# Side-chain replacements in a nanobody modeled against a bacterial synthase

A lone tryptophan, set in a strand among other aromatic residues and flanked by lysine- and arginine-bearing loops, marked the target site. The target was bacterial 1-deoxy-D-xylulose-5-phosphate synthase, possibly a single domain of it, and the binder was a nanobody (VHH). All structures were computed, and every effect on binding was a model's judgment of the interface rather than a measurement.

Target sequence: MMKSKIMYIECKKEELVGEARIGRVTFSKSMRSIYYNGKTFKTLKGTGFKSNYFDVDTGEHYWISGCRKDGADRLYGERLPIYIDEDIQEEYWRNIRNLPKMVGTTIINSRK

Starting binder: EVQLVESGGGLVQAGGSLRLSCVASGITDPLISMAWYRQPPGNERDWVATIVGDDPYYADSVKGRFTVSRDNAKNTLYLQMNSLEPEDTATYYCWDWDNAIWGQGTLVTVSS

Folding the sequences together gives this model.
Amino acid sequence: MMKSKIMYIECKKEELVGEARIGRVTFSKSMRSIYYNGKTFKTLKGTGFKSNYFDVDTGEHYWISGCRKDGADRLYGERLPIYIDEDIQEEYWRNIRNLPKMVGTTIINSRK
Amino acid sequence: EVQLVESGGGLVQAGGSLRLSCVASGITDPLISMAWYRQPPGNERDWVATIVGDDPYYADSVKGRFTVSRDNAKNTLYLQMNSLEPEDTATYYCWDWDNAIWGQGTLVTVSS
């Protein structure tokens, strides 16, 4: 039985800022690997600066975590968008953010 | 509603030990990962230890002195801190990776 969760996934390509997505991930049996969008991530075991996982194929650093109820998932680059995968956007808005009126929205733009 | 409550902080002499606890309430499924962070006075919050599934990971500065563990039946995360040094003085925070939620913190002061 494969465990899955809706998570916040941010690439740290430019040090602390990069593309951010909200999507459904799955886990290895041991929970040490995370799978998303054809990519495999493994824990940096605490060695990353503001990152906690790395893409095993490219070595790129990521921040991966649960989604905040207040939507303030980006630590840096708050004016950059967060993209929400279409297949989970309704569940995200209804169950995580408790904002059912936002269902259908797949981009979170600048928060100011 | 998920909440995290830390306890076990206090004043201890260098070389001493403390055991911190973090009780998670309002969870519906066992958490995949939890962590300890600490914020020394006047500094940013720093990573201390993480548990992913059953696998613990530690910052270099605490390896061999601190042990992270948890009791899933009680939804409780522990940090056993031994051989404490004045540099370990900080507010210690529990972090729920699955839901991106912080606890309120517990103060540890290590006197020389």
């Amino acid at each position: 039985m494969m465990k899955s969760k809706i998570m916040y996934i941010e690439c740290k390509k430019e040090e602390l800022v990069g593309e951010a997505r909200i999507g459904r991930v799955t886990f290895s049996k041991s929970m040490r690997s995370i799978y998303y969008n054809g990519k495999t991530f493994k824990t940096l075991k605490g060695t990353g600066f503001k990152s906690n996982y790395f893409d095993v194929d490219t070595g790129e650093h990521y921040w991966i975590s649960g989604c905040r109820k207040d939507g303030a998932d980006r630590l840096y680059g708050e004016r950059l968008p967060i993209y929400i995968d279409e297949d989970i956007q309704e569940e995200y808005w209804r169950n995580i953010r408790n904002l059912p009126k936002m269902v259908g929205t797949t981009i979170i733009n600048s928060r100011k | 509603e998920v909440q995290l409550v830390e306890s076990g902080g206090g004043l201890v002499q260098a070389g001493g030990s403390l055991r911190l606890s973090c009780v998670a309430s309002g969870i519906t499924d066992p958490l995949i990962s939890m962590a300890w962070y600490r914020q020394p006075p006047g500094n940013e919050r720093d990573w201390v230890a993480t548990i992913v599934g059953d696998d613990p990971y530690y910052a270099d500065s605490v390896k061999g002195r601190f042990t992270v563990s948890r009791d899933n039946a009680k939804n409780t995360l522990y940090l056993q801190m031994n051989s404490l040094e004045p540099e370990d003085t900080a507010t210690y925070y529990c972090w729920d990776w699955d839901n991106a939620i912080w606890g309120q913190g517990t103060l540890v002061t290590v006197s020389s």

Numbering ran sequentially along each chain, without an antibody scheme. Each step applied one or more replacements to the current lead, initially the starting binder, and was compared with it.

## Step 1: G53A/Y57W

Both replacements lay in the binder's CDR2, where Gly53 grazed target Met31 and Tyr57 rested against target Thr43 and Lys45. For this binder, G53A/Y57W was predicted to hinder binding severely. The model could not place the variant reliably. Both side chains grew, so crowding was plausible, but neither could be singled out.

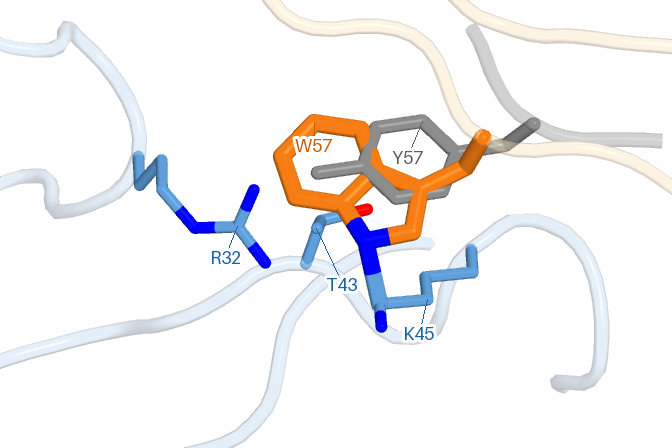
Y57W near target Arg32, Thr43 and Lys45, with the old side chain in gray, the new one in orange and target residues in blue. Throughout, dashed lines are the polar contacts of just the one model drawn; the text follows the consensus of the predictions, so the two can differ.

## Step 2: G53R/N99W

Binder Gly53 lay at the edge of target Met31, while Asn99 in CDR3 brushed target Gly66, Cys67 and Arg68. When G53R/N99W was modeled, the complex was strongly destabilized, and no dependable pose emerged. The added bulk, or the added positive charge near a basic surface, may have been responsible.

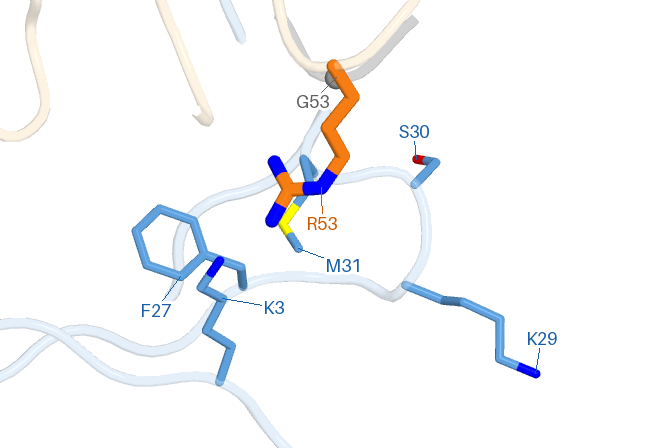
G53R laid onto the earlier design's pose, with target Lys3, Phe27, Lys29, Ser30 and Met31.

## Step 3: Y58N/D98N

Binder Tyr58 in CDR2 had no persistent target contact, whereas Asp98 in CDR3 lay against target Lys5 and formed a salt bridge with it. Following Y58N/D98N, the binder was expected to bind far less tightly. Its position became uncertain. Asparagine keeps the shape of aspartate without the charge, which suggested the salt bridge mattered, although Y58N may have contributed.

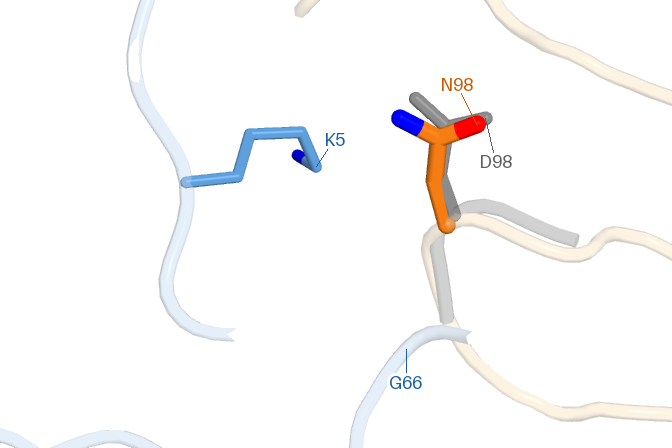
D98N laid onto the earlier design's pose, with target Lys5 and Gly66.

## Step 4: A100K

Ala100 in the binder's CDR3 sat against target Gly66 and Arg68. A100K was predicted to hinder binding greatly, and the variant had no trustworthy pose. A long, positive side chain probably suited neither the space occupied by a methyl group nor the charge of target Arg68.

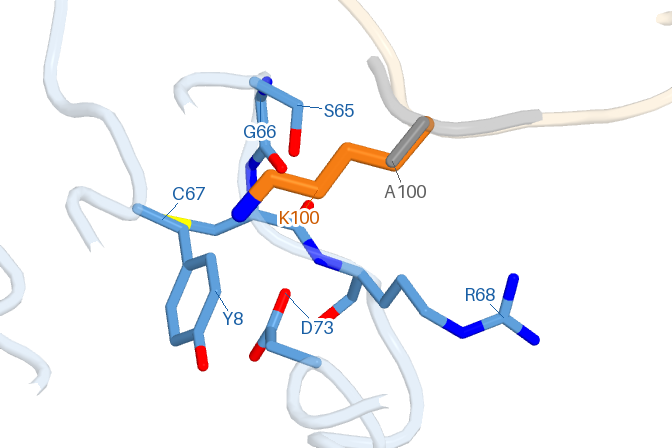
A100K laid onto the earlier design's pose, with target Tyr8, Ser65, Gly66, Cys67, Arg68 and Asp73.

## Step 5: D98N/A100V

Binder Asp98 paired with target Lys5, and binder Ala100 met target Gly66 and Arg68. With D98N/A100V, the modeled complex was heavily destabilized and its arrangement was unresolved. The lost charge and the branched valine were both possible causes, and their effects could not be separated.

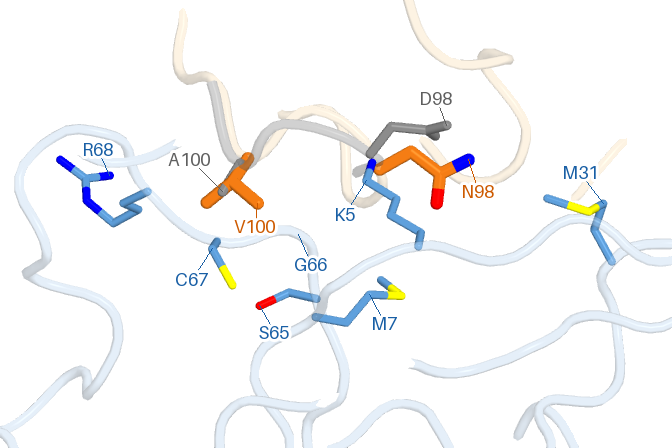
D98N/A100V with target Lys5, Met7, Met31, Ser65, Gly66, Cys67 and Arg68.

## Step 6: D98F

An aromatic ring took the place of binder Asp98, the salt-bridge partner of target Lys5. Following D98F, the binder was expected to bind less tightly, though the drop was smaller than in the preceding steps.

The pose shifted, and Phe98 lay against target Lys5, Phe27 and Met31. Binder Trp47 gained contacts with target Thr47 and Gly48, but binder Ile32 left target Lys3 and Phe27, and binder Glu44 lost its salt bridge with target Lys50. Hydrophobic contact apparently made up for only part of what was lost.

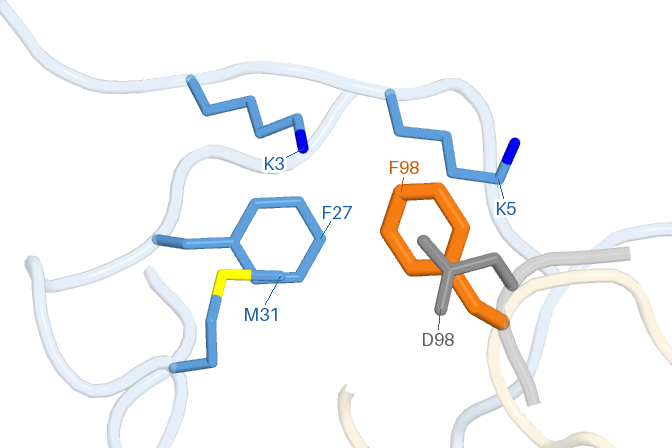
D98F with target Lys3, Lys5, Phe27 and Met31.

## Step 7: Y57Q

Binder Tyr57 lay across target Thr43 and Lys45. For this binder, Y57Q was predicted to hinder binding sharply. No reliable placement was found. Glutamine is polar but flexible, and it probably could not supply the broad, flat surface of the ring.

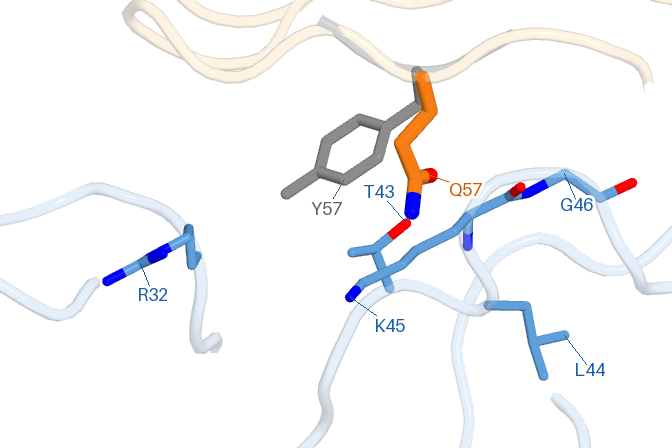
Y57Q laid onto the earlier design's pose, with target Arg32, Thr43, Leu44, Lys45 and Gly46.

## Step 8: D98Q

A longer, neutral amide replaced binder Asp98 opposite target Lys5. When D98Q was modeled, the complex was greatly destabilized and the pose became uncertain. An ability to form hydrogen bonds seemed a poor substitute for negative charge here.

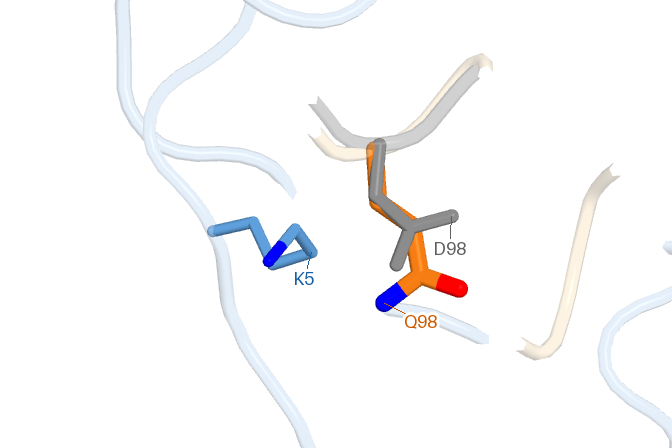
D98Q laid onto the earlier design's pose, with target Lys5.

## Step 9: D98G

This replacement removed the binder side chain that paired with target Lys5. Following D98G, binding was expected to be much weaker, and the model did not settle on a pose. Glycine offered neither charge nor side-chain contact, and may also have loosened CDR3.

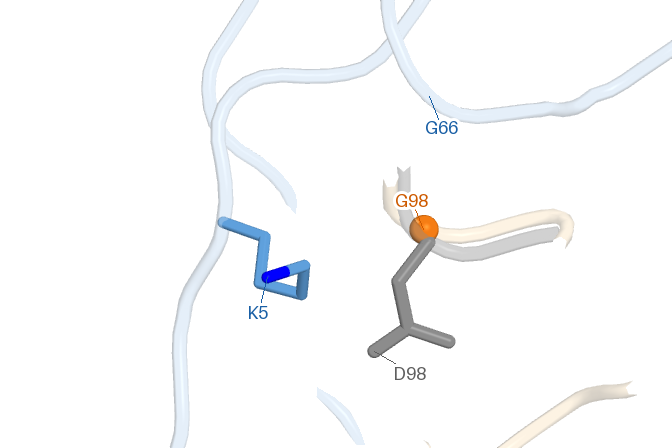
D98G laid onto the earlier design's pose, with target Lys5 and Gly66.

## Step 10: W97I

Trp97 in the binder's CDR3 nestled among target Met7, Phe27, Ile34, Tyr53, Ile64 and Ser65. It also hydrogen-bonded to the backbone of target Ile64, and its own backbone bonded to that of target Gly66. W97I was predicted to hinder binding severely, leaving no credible pose. Isoleucine is hydrophobic, but it was probably too small for this pocket, and it lacks the hydrogen-bond donor of the indole ring.

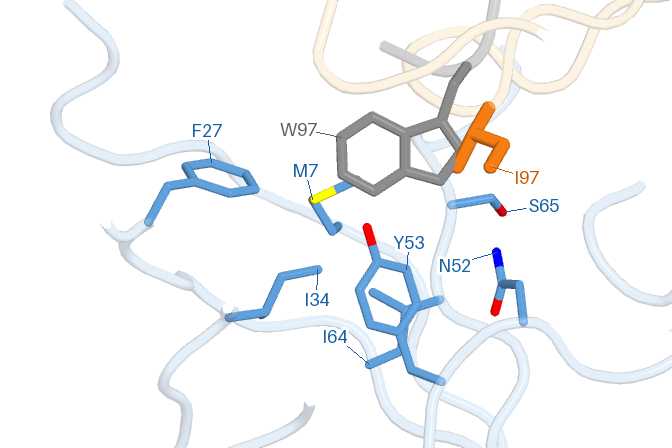
W97I with target Met7, Phe27, Ile34, Asn52, Tyr53, Ile64 and Ser65.

## Step 11: D98R

This replacement reversed the charge of binder Asp98, which faced target Lys5. In the model, D98R strongly destabilized the complex. The binder adopted a different pose, in which Arg98 made a backbone-to-backbone hydrogen bond with target Thr47. Repulsion from target Lys5 may have disfavored the original arrangement.

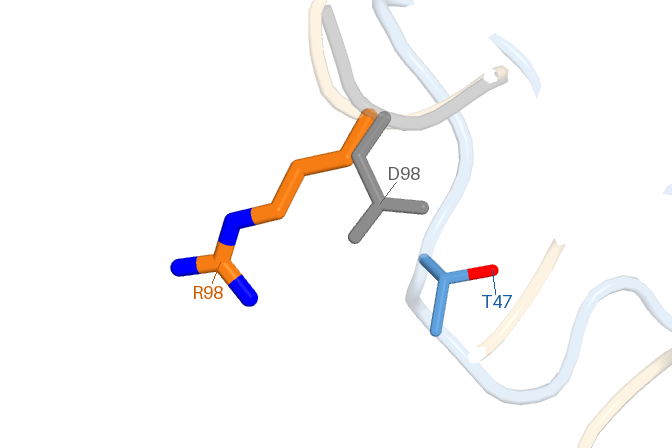
D98R and target Thr47, with the old binder laid onto the new pose.

## Step 12: N99R

Binder Asn99 made only glancing contact with target Gly66, Cys67 and Arg68. Following N99R, the binder was expected to bind far less tightly, and it could not be placed with confidence. Such slight contacts explained little, but a positive charge near target Arg68 was plausibly unfavorable.

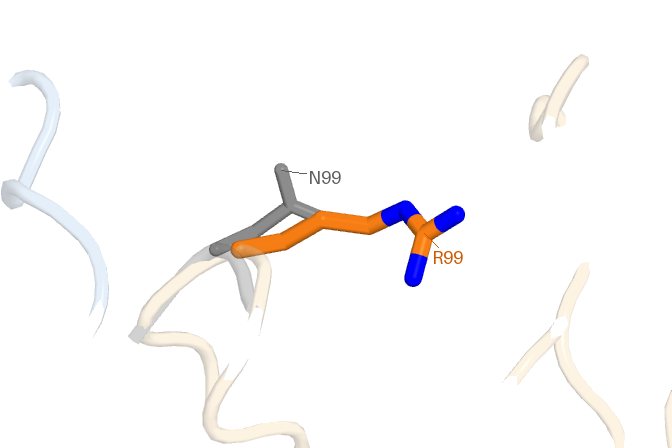
N99R laid onto the earlier design's pose, with no target residue close enough to be drawn.

## Step 13: D55S/A100V

Asp55 in the binder's CDR2 lay against target Arg32 and formed a salt bridge with it, while binder Ala100 touched target Gly66 and Arg68. D55S/A100V was predicted to hinder binding greatly. No dependable pose remained. Serine gave up the charge without adding surface and valine added bulk, so either could have been the cause.

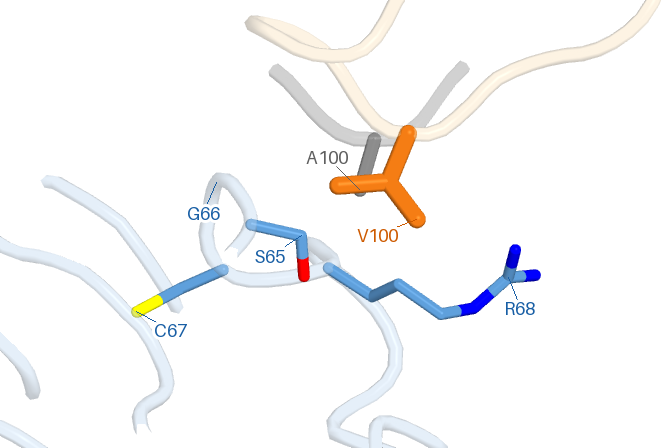
A100V with target Ser65, Gly66, Cys67 and Arg68.

## Step 14: P30T/D98P

Pro30 in the binder's CDR1 skimmed target Lys3, and binder Asp98 paired with target Lys5. When P30T/D98P was modeled, the complex was severely destabilized and its geometry was uncertain. Beyond removing the charge, the pair altered backbone constraints in two loops, and the contributions could not be told apart.

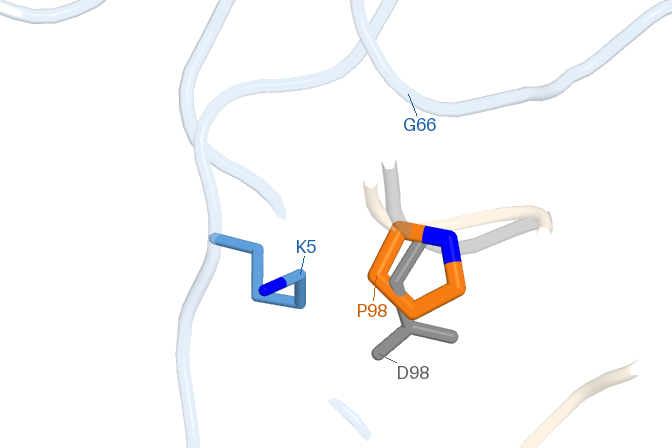
D98P laid onto the earlier design's pose, with target Lys5 and Gly66.

## Step 15: N99D

An acid of similar shape replaced binder Asn99, at the fringe of target Gly66, Cys67 and Arg68. Following N99D, the binder was expected to bind more tightly, and this variant became the current lead.

Asp99 touched the same target residues just as lightly, while Tyr37 and Arg45 in the binder's framework gained contact with target Phe49. The local contacts did not explain the gain. A general attraction to the basic surface was a reasonable inference, consistent with the opposite result for N99R.

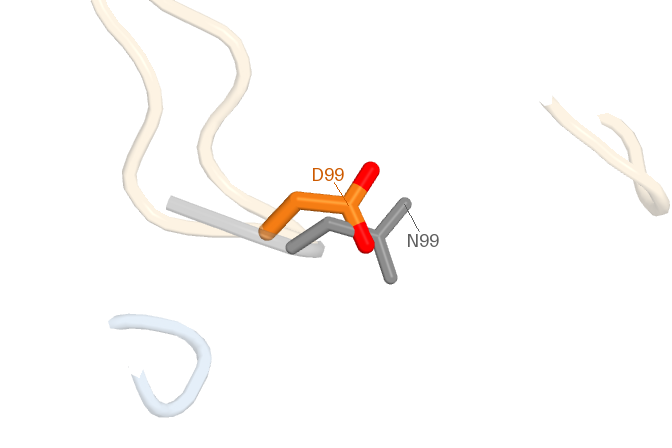
N99D, with no target residue close enough to be drawn.

## Step 16: D98T

In the current lead, which now carried N99D, binder Asp98 still formed its salt bridge with target Lys5. For this binder, D98T was predicted to hinder binding sharply.

Thr98 stayed against target Lys5 but could not form a salt bridge. Binder Ile32 lost target Lys3, and binder Tyr37 and Arg45 lost target Phe49. The neighboring Asp99 apparently could not stand in for an acid at position 98.

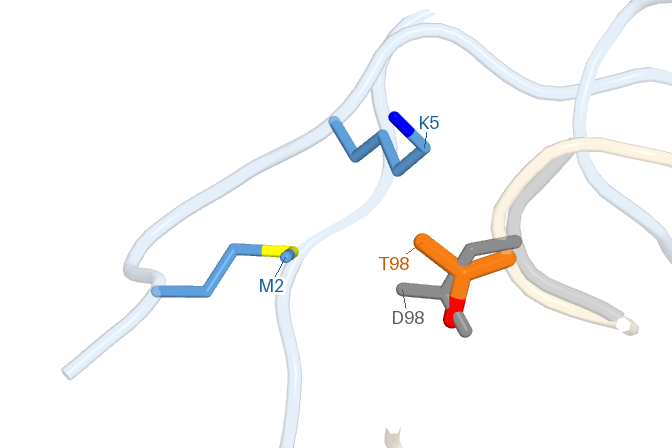
D98T with target Met2 and Lys5.

## Step 17: Y57F

Binder Tyr57 only brushed target Arg32 and Lys45 in the current lead. When Y57F was modeled, the complex was strongly destabilized, with no reliable pose. Together with Y57Q, this suggested that both the ring and its hydroxyl mattered, although the light contacts did not account for so large an effect.

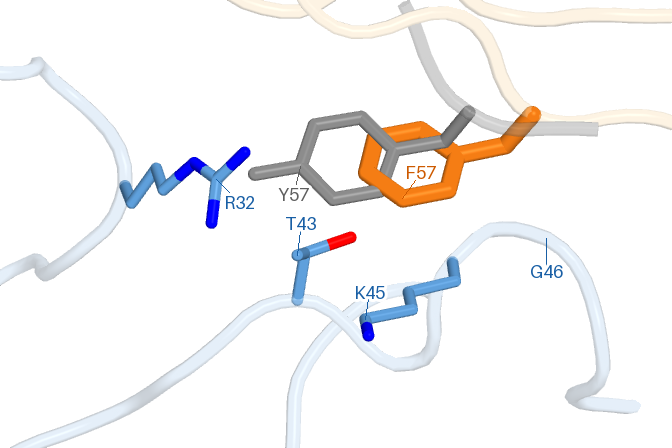
Y57F with target Arg32, Thr43, Lys45 and Gly46.

## Step 18: D55Y/Y58I

Binder Asp55 formed a salt bridge with target Arg32, and binder Tyr58 had no lasting contact with the target. Following D55Y/Y58I, the binder was expected to bind more tightly. This variant, which retained N99D, became the current lead.

Tyr55 lay against target Ser30 and Arg32, Ile58 grazed target Lys45, and binder Tyr57 regained contact with target Thr43. An aromatic ring can lie favorably along an arginine, which may have outweighed the lost salt bridge. Neither replacement was tested alone, so the gain belonged to the pair.

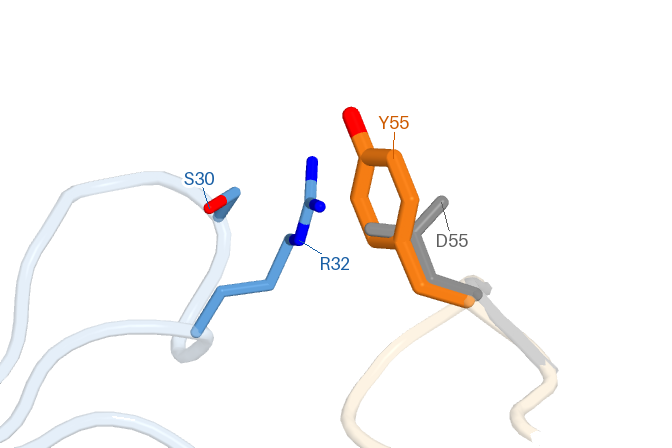
D55Y with target Ser30 and Arg32.

## Step 19: Y55E/D98N

In the current lead, binder Tyr55 rested on target Ser30 and Arg32. Binder Asp98 touched target Lys5, though no longer through a salt bridge. Y55E/D98N was predicted to hinder binding severely.

Glu55 made only marginal contact with target Arg32, Asn98 formed a hydrogen bond involving backbone with target Lys5, and binder Ile32 lost target Lys3. Losing the ring at position 55, the charge at position 98, or both could have caused the decline.

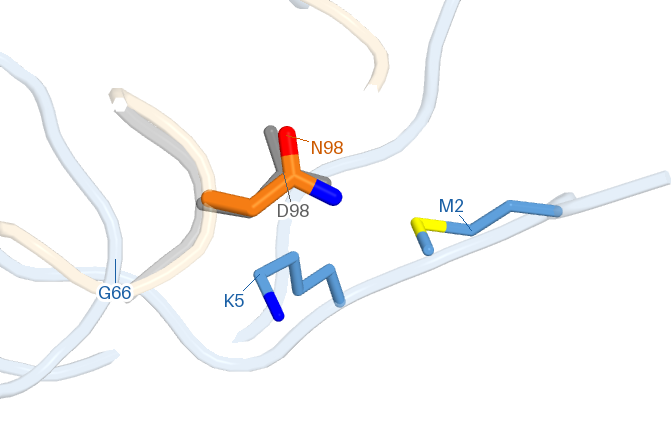
D98N with target Met2, Lys5 and Gly66.

## The resulting design

The best design came from step 18 and carried D55Y/Y58I/N99D. It was predicted to bind far better than the starting binder, with a confidently modeled interface.

Final binder: EVQLVESGGGLVQAGGSLRLSCVASGITDPLISMAWYRQPPGNERDWVATIVGDYPYIADSVKGRFTVSRDNAKNTLYLQMNSLEPEDTATYYCWDWDDAIWGQGTLVTVSS

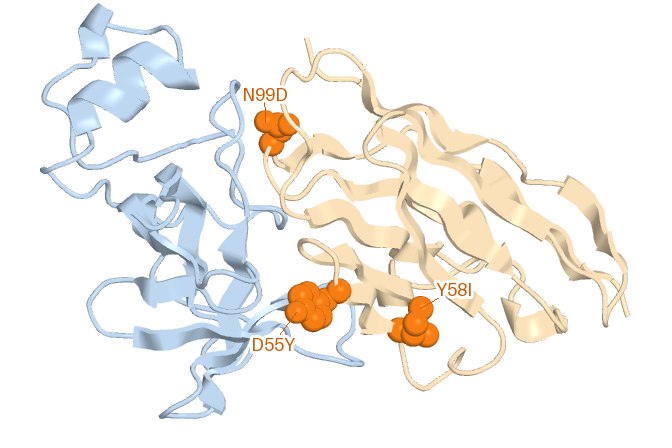
The whole final complex, with the target in pale blue, the binder in pale orange and side chains that differ from the start as orange spheres.

## What the predictions favored at this site

The predictions favored a large aromatic anchor in CDR3. Binder Trp97 filled the largely hydrophobic pocket around target Met7, Phe27, Ile34, Tyr53 and Ile64, and hydrogen-bonded to the target backbone. Binder Trp95 lay against target Trp63 and Ser65. Further contacts, at positions never varied, joined binder Ile32 and Val52 to target Met31, binder Trp47 to target Lys45 and Gly46, and binder Tyr37, Arg45 and Trp102 to target Phe49.

Beside the anchor, short acidic side chains were preferred. Every variant lacking binder Asp98 fared worse, even though its salt bridge with target Lys5 was absent from the final model. Aspartate was also favored at binder position 99. Alanine was best retained at position 100, against target Arg68.

In CDR2, the predictions favored tyrosine at position 57, near target Thr43, and the pairing of Tyr55 with Ile58, which put a ring against target Ser30 and Arg32. Binder Gly53 was retained, although larger residues there were tested only in combination.

The changes to avoid, according to the models, were a smaller aliphatic residue at binder position 97, loss of the acid at 98, loss of the ring or hydroxyl at 57, and positive charge at 98, 99 or 100.